Biochemist: This site mixes exposed hydrophobic side chains with charged ones, so a binder has to cover greasy surface without stranding charges away from water. The target is a DUF3558 domain-containing protein from Antrihabitans stalagmiti, and the binder is a nanobody.

Target sequence: MRALTMCGAALLVAGCSTTTQGAAVMATSTAPAALFNPCDIPDDALRAAGVDPGTEESGIAGATFDGWEVCAWEAPAEWYYLRIFATTHTLAEMRENSALTQFEDTTIGSRRGVLAVDKGSETETCNFAFETSEGLLMVNIDTKYLLPRPEEPCVTTRAKTLVLDANFPE

Starting nanobody: QVQLQESGGGLVQAGGSLRLSCAASGSIFSFIPMGWYRQAPGKQRELVAVILRELPFYADSVKGRFTISRDNAKNTVYLQMDSLRPEDTAVYYCNARLGLRPEDSYWGQGTQVTVSS

Co-folded model of the target and the binder:
Amino acid sequence: MRALTMCGAALLVAGCSTTTQGAAVMATSTAPAALFNPCDIPDDALRAAGVDPGTEESGIAGATFDGWEVCAWEAPAEWYYLRIFATTHTLAEMRENSALTQFEDTTIGSRRGVLAVDKGSETETCNFAFETSEGLLMVNIDTKYLLPRPEEPCVTTRAKTLVLDANFPE
Amino acid sequence: QVQLQESGGGLVQAGGSLRLSCAASGSIFSFIPMGWYRQAPGKQRELVAVILRELPFYADSVKGRFTISRDNAKNTVYLQMDSLRPEDTAVYYCNARLGLRPEDSYWGQGTQVTVSS
């Protein structure tokens, strides 16, 4: 029993990848049993993040897409929309998405992930994606049409990720 | 006032390809979201694809066959339709939203796509 804590190493059996890496990877990297639903974030957390819960829109253009849970919010006095995606797609798939560019590996709080901006909207958008037990989450800041930006969108993306962190799955 | 104009429809044989375009008039540079819907005779209008800035999302019936994209310099959204099937026959409509609210939607007049056997 107690040997387990140290033993991972050798002995037993375990050692040497006896558990086949493939199986472990498949068990941990396949689709999660259920995706986190960002629309379940409590109203108080949304207000602390600076958005109005009454503006909540589920999905994209009112539509649902298999493998995605999406929610968006705004506030009248703010320059941005906040969107949070949860998806069965992986971080590796995100890096190969030709709609995104300027990929940067980084850690925000305790979340190791990737920043990226939308190709063609590099100064108007920012995304931070990180893996959780309930899907790949992506926190998106998107500039409202024709409004000036008082700060860079990635600054805001980092701030919202931190403020909302306690509401995200592990 | 914003107007959306679709083009690129026509008659094509099954297995063929078409590219639809939706040009937005006015000074509105980016709509979020923009998308394509279609309506076959006697059916309700259904979603085909939507693009949120540059992030595309597709209805299951068209995944792997259709590609939505946009050219912000031309204020234009495209739908590349490959491996067309007779069931893709419909009037295709461009849609744009200028906010989160559904009532802030703009629609084009549609372009006919007909896929023959």

Structural biologist: All structures and binding effects here are computed, not measured. Numbering runs sequentially along each chain, without an antibody scheme. Each trial makes replacements in the template, the best nanobody so far, and is compared with it.

Biochemist: What does I32H+F57N do?

Structural biologist: Binder I32 in CDR1 has no steady contact, while F57 in CDR2 rests against target I60, F65 and W68. The pair gives a predicted loss. The binder shifts, H32 stays unengaged, and N57 meets target A63 and F65 and hydrogen-bonds to the T64 backbone. That probably compensates poorly for the ring's packing.

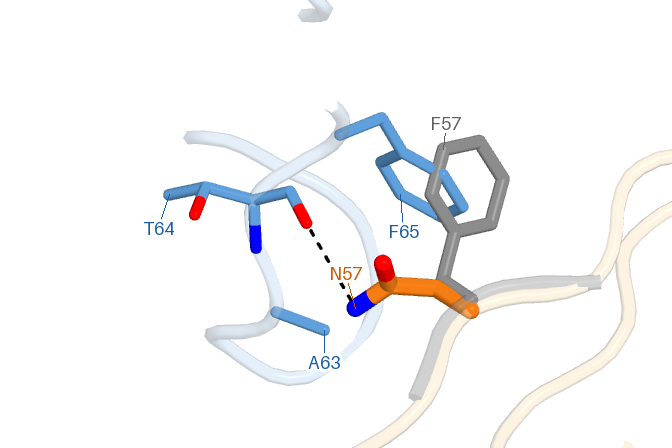
F57N near target A63, T64 and F65, with the old binder laid onto the new pose, the old side chain gray, the new orange and target residues blue. Only one of the repeated predictions is pictured each time, with dashes for its possible hydrogen bonds; the text counts only contacts that most of the models share.

Biochemist: And L52N+R53Q, in CDR2?

Structural biologist: L52 lies against target R83 and F85. Binder R53 touches target S121 and T125, salt-bridges D142 and bonds to the T143 backbone. The variant comes out far behind in the prediction. In a shifted pose, N52 meets target I60 and Q53 hydrogen-bonds to target D118. Lost packing and lost charge pairing may both matter.

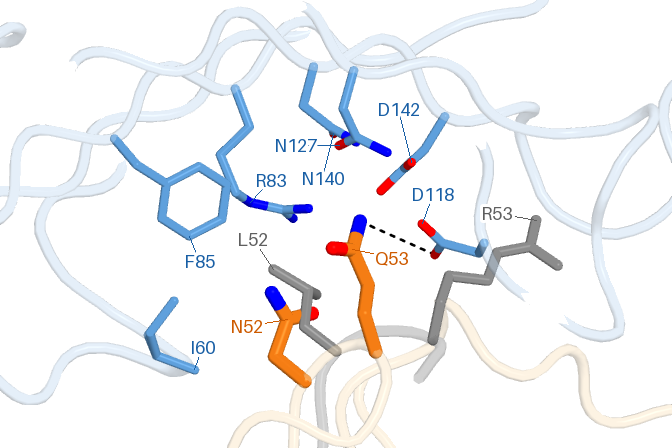
L52N+R53Q with target I60, R83, F85, D118 and D142.

Biochemist: What about R97Y+L98I, in CDR3?

Structural biologist: The old residues touch target A61 and Y145, respectively. The prediction is essentially unchanged, so the template stays. Y97 keeps its contact while I98 disengages, suggesting some tolerance here.

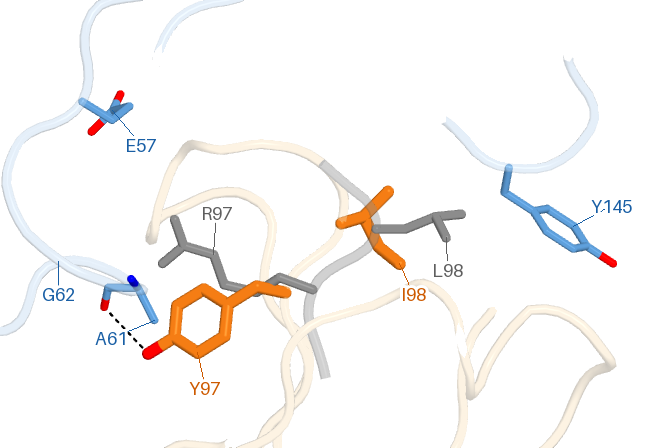
R97Y+L98I with target E57, A61 and Y145.

Biochemist: What does F29A+F57I do?

Structural biologist: F29 in CDR1 has no steady contact, and F57 covers target I60, F65 and W68. The predicted loss is large. No reliable pose emerges, so contacts cannot explain it, though losing the ring at binder position 57 may contribute.

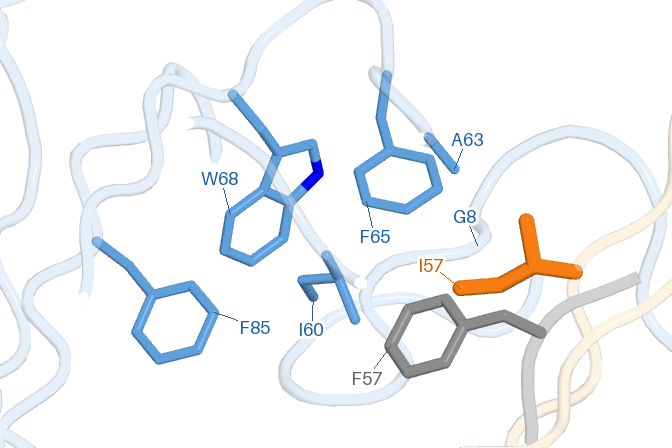
F57I with target I60, F65 and W68.

Biochemist: How does I32K+P33L fare?

Structural biologist: In CDR1, I32 has no steady partner and P33 only grazes target A61. This is a large predicted gain, and both replacements carry forward into the template. K32 lies against target Y81, salt-bridges D142 and bonds to the T143 backbone. Binder L33 settles on target A61, and binder F29 reaches target Y145 and L146. The whole loop seems better seated, though neither replacement can take sole credit.

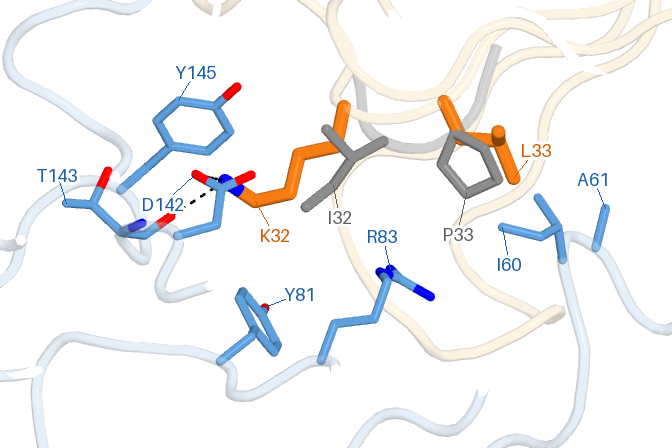
I32K+P33L with target A61, Y81, D142 and T143.

Biochemist: What happens with L33F+R53H?

Structural biologist: L33 touches target A61, while R53 now meets target D118, hydrogen-bonds to S121 and salt-bridges D142. The calculation finds little difference, and the template stays. F33 covers target I60 and A61, and H53 hydrogen-bonds to target S121 and D142, plausibly standing in for arginine.

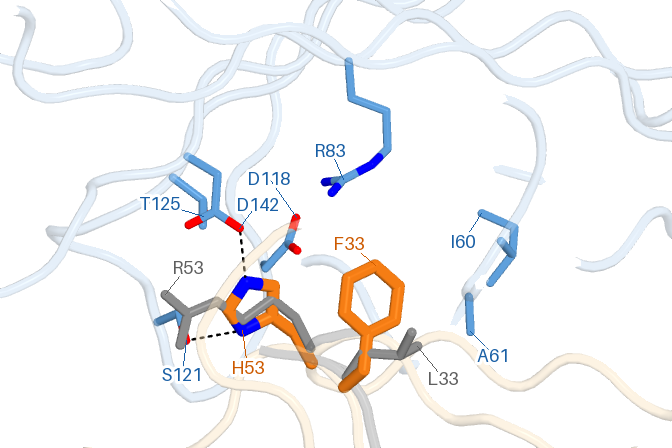
L33F+R53H with target I60, A61, S121 and D142.

Biochemist: And F57E+L100Y?

Structural biologist: F57 covers target I60, F65 and W68, and binder L100 in CDR3 sits against target A72, W73 and Y81. The pair is strongly disfavored by the calculation. No reliable pose emerges, though a carboxylate facing hydrophobic surface is a plausible liability.

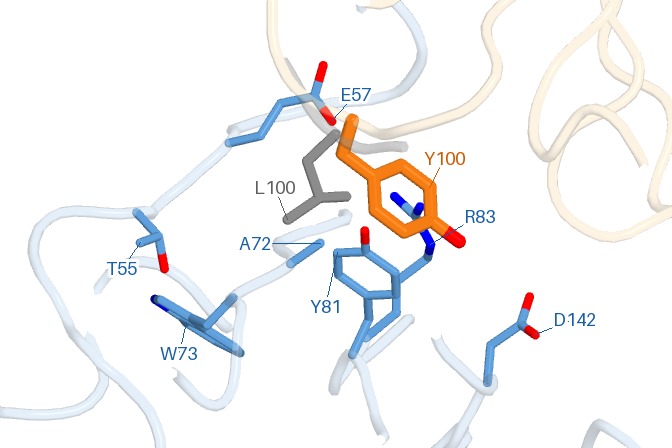
L100Y near target A72, W73 and Y81, with the variant laid onto the earlier design's pose.

Biochemist: What follows from R53L+A59V?

Structural biologist: R53 bonds to target S121 and D142, while A59 in CDR2 brushes target F65. There is a predicted loss. L53 touches target D118 and T125, and V59 remains peripheral. Leucine's inability to make side-chain hydrogen bonds is the likelier cause.

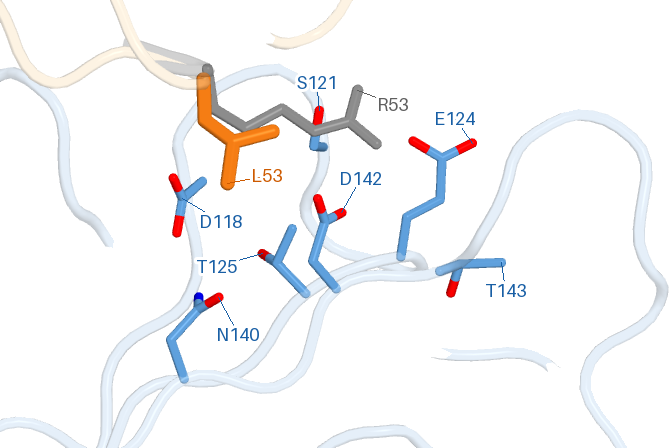
R53L with target D118, S121, T125 and D142.

Biochemist: How about L33R+G99V?

Structural biologist: L33 contacts target A61, and G99 in CDR3 skims target Y81. The predicted loss is large. Yet R33 keeps its contact and salt-bridges target E57, while V99 presses on target Y81. The contacts do not explain this result.

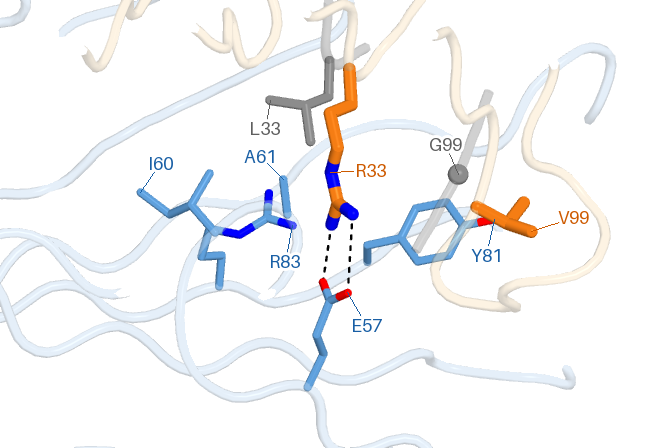
L33R+G99V with target E57, A61 and Y81.

Biochemist: What does I28D+R97I do?

Structural biologist: I28 in CDR1 now has no steady contact, while R97 touches target A61 and salt-bridges E57. The variant comes out ahead in the prediction and becomes the template. D28 grazes target L146, and I97 keeps target A61. Binder R101 and P102 gain target E57 and A61, respectively, although binder E103 approaches the like-charged target E57. Closer CDR3 packing may outweigh the lost salt bridge, but neither replacement is tested alone.

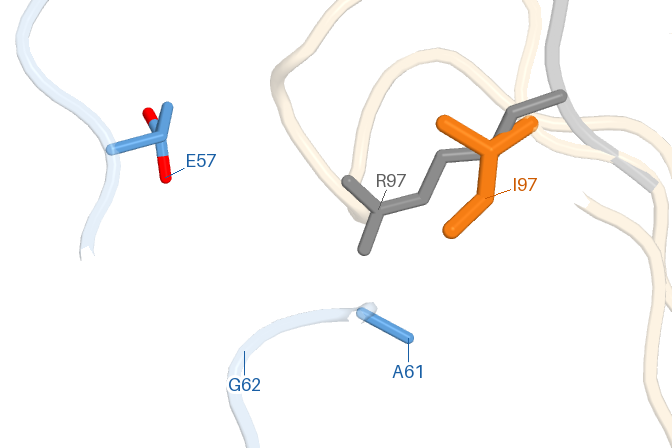
R97I with target E57, A61 and G62.

Biochemist: And F29Q+R101F?

Structural biologist: F29 in CDR1 covers target Y145 and L146, and R101 in CDR3 touches target E57. The calculation strongly disfavors the pair. Q29 retains only target Y145, while F101 meets target T55, E57 and E74. Reduced hydrophobic cover, or removing a positive charge beside acids, could be responsible.

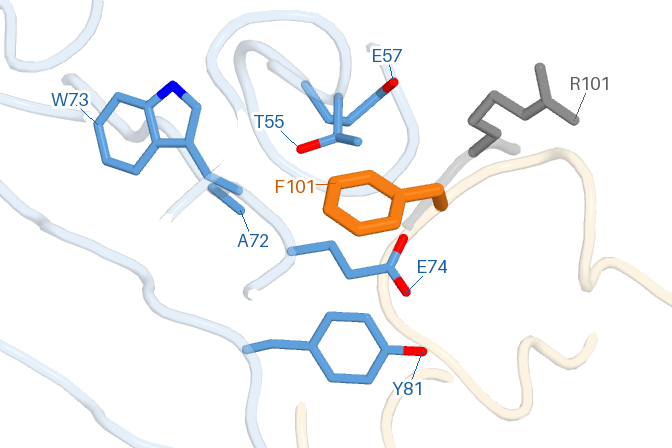
R101F with target T55, E57 and E74.

Biochemist: What about L33N+L55F?

Structural biologist: L33 now rests on target I60 and A61, and L55 in CDR2 on target W68 and A99. This comes out behind in the prediction. N33 hardly reaches its partners, and F55 leaves target W68 to lie against target N97, A99, L100 and M138. Both changes may loosen useful packing.

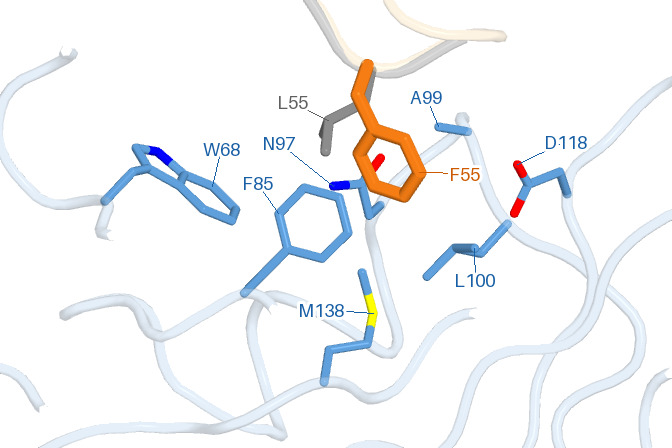
L55F with target W68, N97, A99, L100 and M138.

Biochemist: How does K32M+L33W compare?

Structural biologist: K32 contacts target Y81, D142 and Y145, with hydrogen bonds to T143 and Y145, while L33 covers target I60 and A61. A large loss is predicted. W33 additionally reaches target R83, but M32 disengages and binder F29 loses its partners. The bulky indole may unseat CDR1, though methionine could contribute.

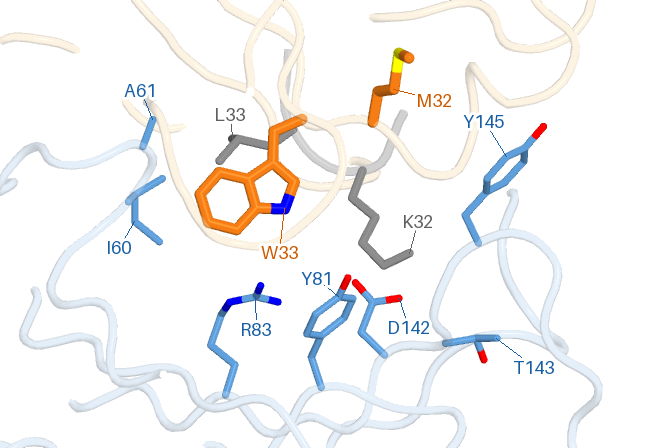
K32M+L33W with target I60, A61, R83, D142 and Y145.

Biochemist: And K32I+P102A?

Structural biologist: K32 has those same contacts, and P102 in CDR3 touches target A61. The prediction is about level, so the template stays. A102 loses contact, but I32 still lies against target Y81, D142 and Y145 and keeps the backbone bond to Y145. Lysine's charge therefore looks dispensable. Isoleucine here had no steady contact at the start, so its surroundings, perhaps binder L33, probably help position it.

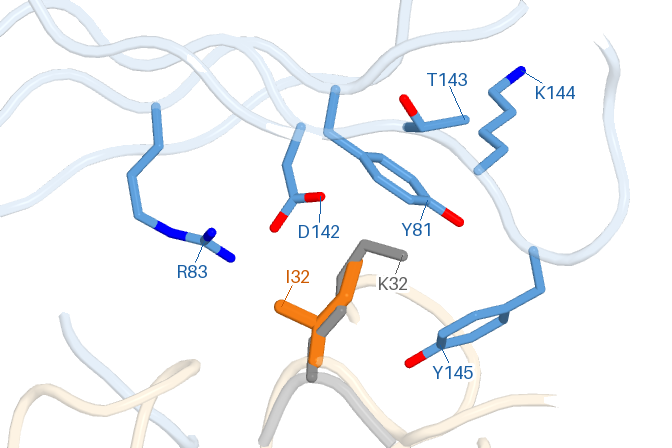
K32I with target Y81, D142 and Y145.

Biochemist: What comes of L55D+L100F?

Structural biologist: L55 touches target W68 and A99, and binder L100 now meets target E57, A72, W73, E74 and Y81. The variant falls far behind in the prediction. D55 trades its packing for a hydrogen bond to target N97, whereas F100 keeps its partners and adds target T55. The aspartate looks more suspect, although the ring may also fit poorly.

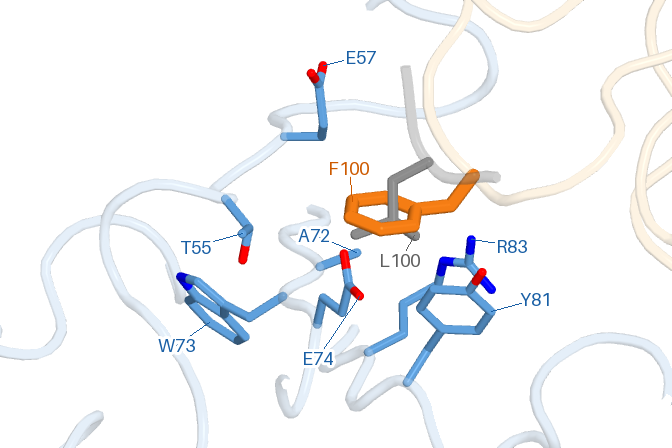
L100F with target T55, A72, W73 and Y81.

Biochemist: What about F57V+G99L?

Structural biologist: F57 covers target I60, F65 and W68, and G99 skims target Y81. The result is a large predicted loss. The pose moves, V57 makes only glancing contacts, and the L99 backbone bonds to target R83. Valine is probably too short for the patch, and losing glycine may reshape CDR3.

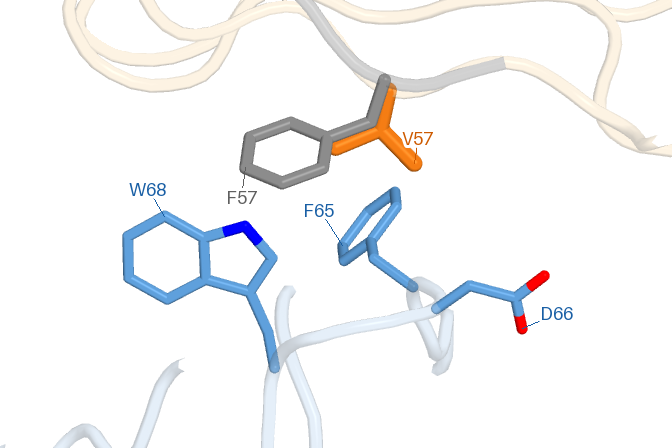
F57V near target F65, D66 and W68, with the old binder laid onto the new pose.

Biochemist: And F31A+F57H?

Structural biologist: F31 in CDR1 just brushes target Y145, and F57 occupies its usual patch. The calculation heavily disfavors this pair. H57 keeps target I60, F65 and W68, but A31 has no steady contact and binder K32 loses its hydrogen bonds. Histidine may be too polar, or F31 may support its loop.

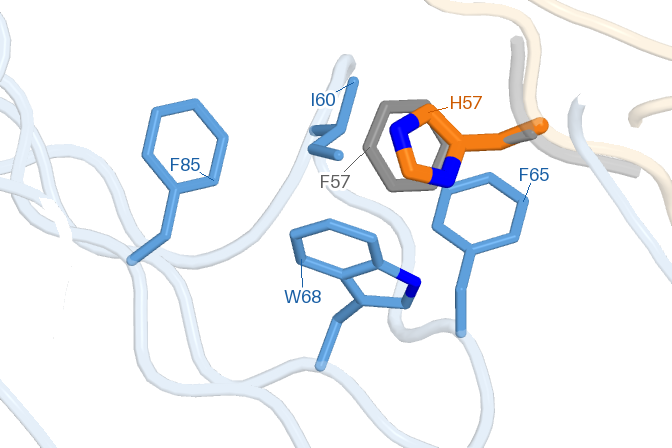
F57H with target I60, F65 and W68.

Biochemist: How does F29D+L100D fare?

Structural biologist: F29 covers target Y145 and L146, and binder L100 the surface around target W73 and Y81. The pair comes out far behind in the prediction. D29 retains only target Y145, while D100 touches target Y81 and bonds to the Y145 backbone. Both acids give up hydrophobic packing and are probably costly to withdraw from water.

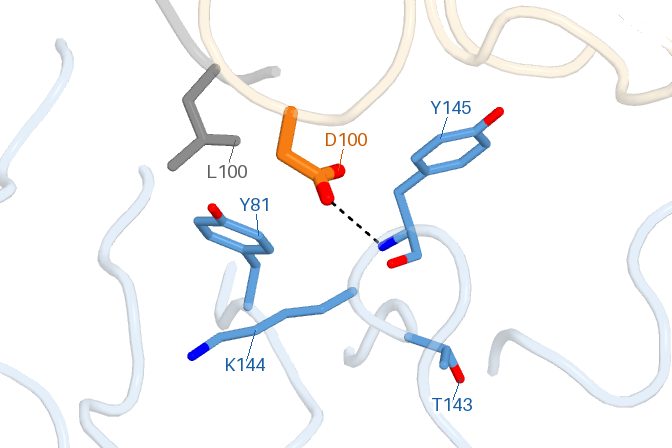
L100D near target Y81 and Y145, with the old binder laid onto the new pose.

Biochemist: Which design is best overall?

Structural biologist: The one carrying I28D+I32K+P33L+R97I, a large predicted gain over the start, with a confidently modelled interface.

Its sequence: QVQLQESGGGLVQAGGSLRLSCAASGSDFSFKLMGWYRQAPGKQRELVAVILRELPFYADSVKGRFTISRDNAKNTVYLQMDSLRPEDTAVYYCNAILGLRPEDSYWGQGTQVTVSS

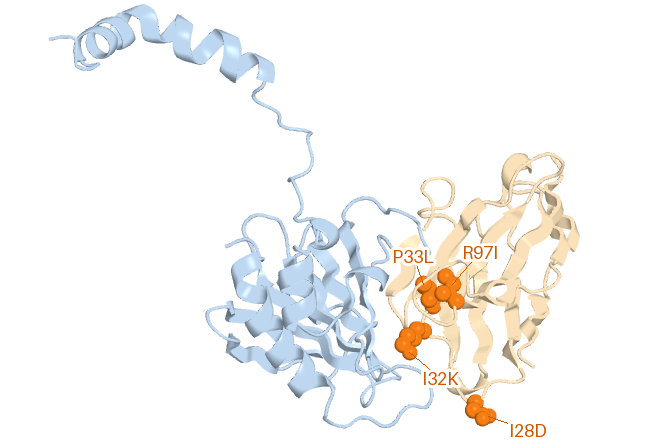
The final complex, with the target pale blue, the binder pale orange and side chains that differ from the start as orange spheres.

Biochemist: What does this target want from a binder?

Structural biologist: The predictions favor broad hydrophobic cover: binder F57 on target I60, F65 and W68, binder F29 on target Y145 and L146, and leucines at binder positions 52, 55 and 100. They favor leucine or phenylalanine at binder 33, lysine or isoleucine at 32, and a hydrogen-bonding arginine or histidine at 53, facing target S121 and D142. Binder 97 can cover target A61 without a charge. They disfavor polar or acidic replacements at the hydrophobic positions, tryptophan at 33 and larger residues in place of binder G99. Since replacements come in pairs, each single-position preference remains an inference.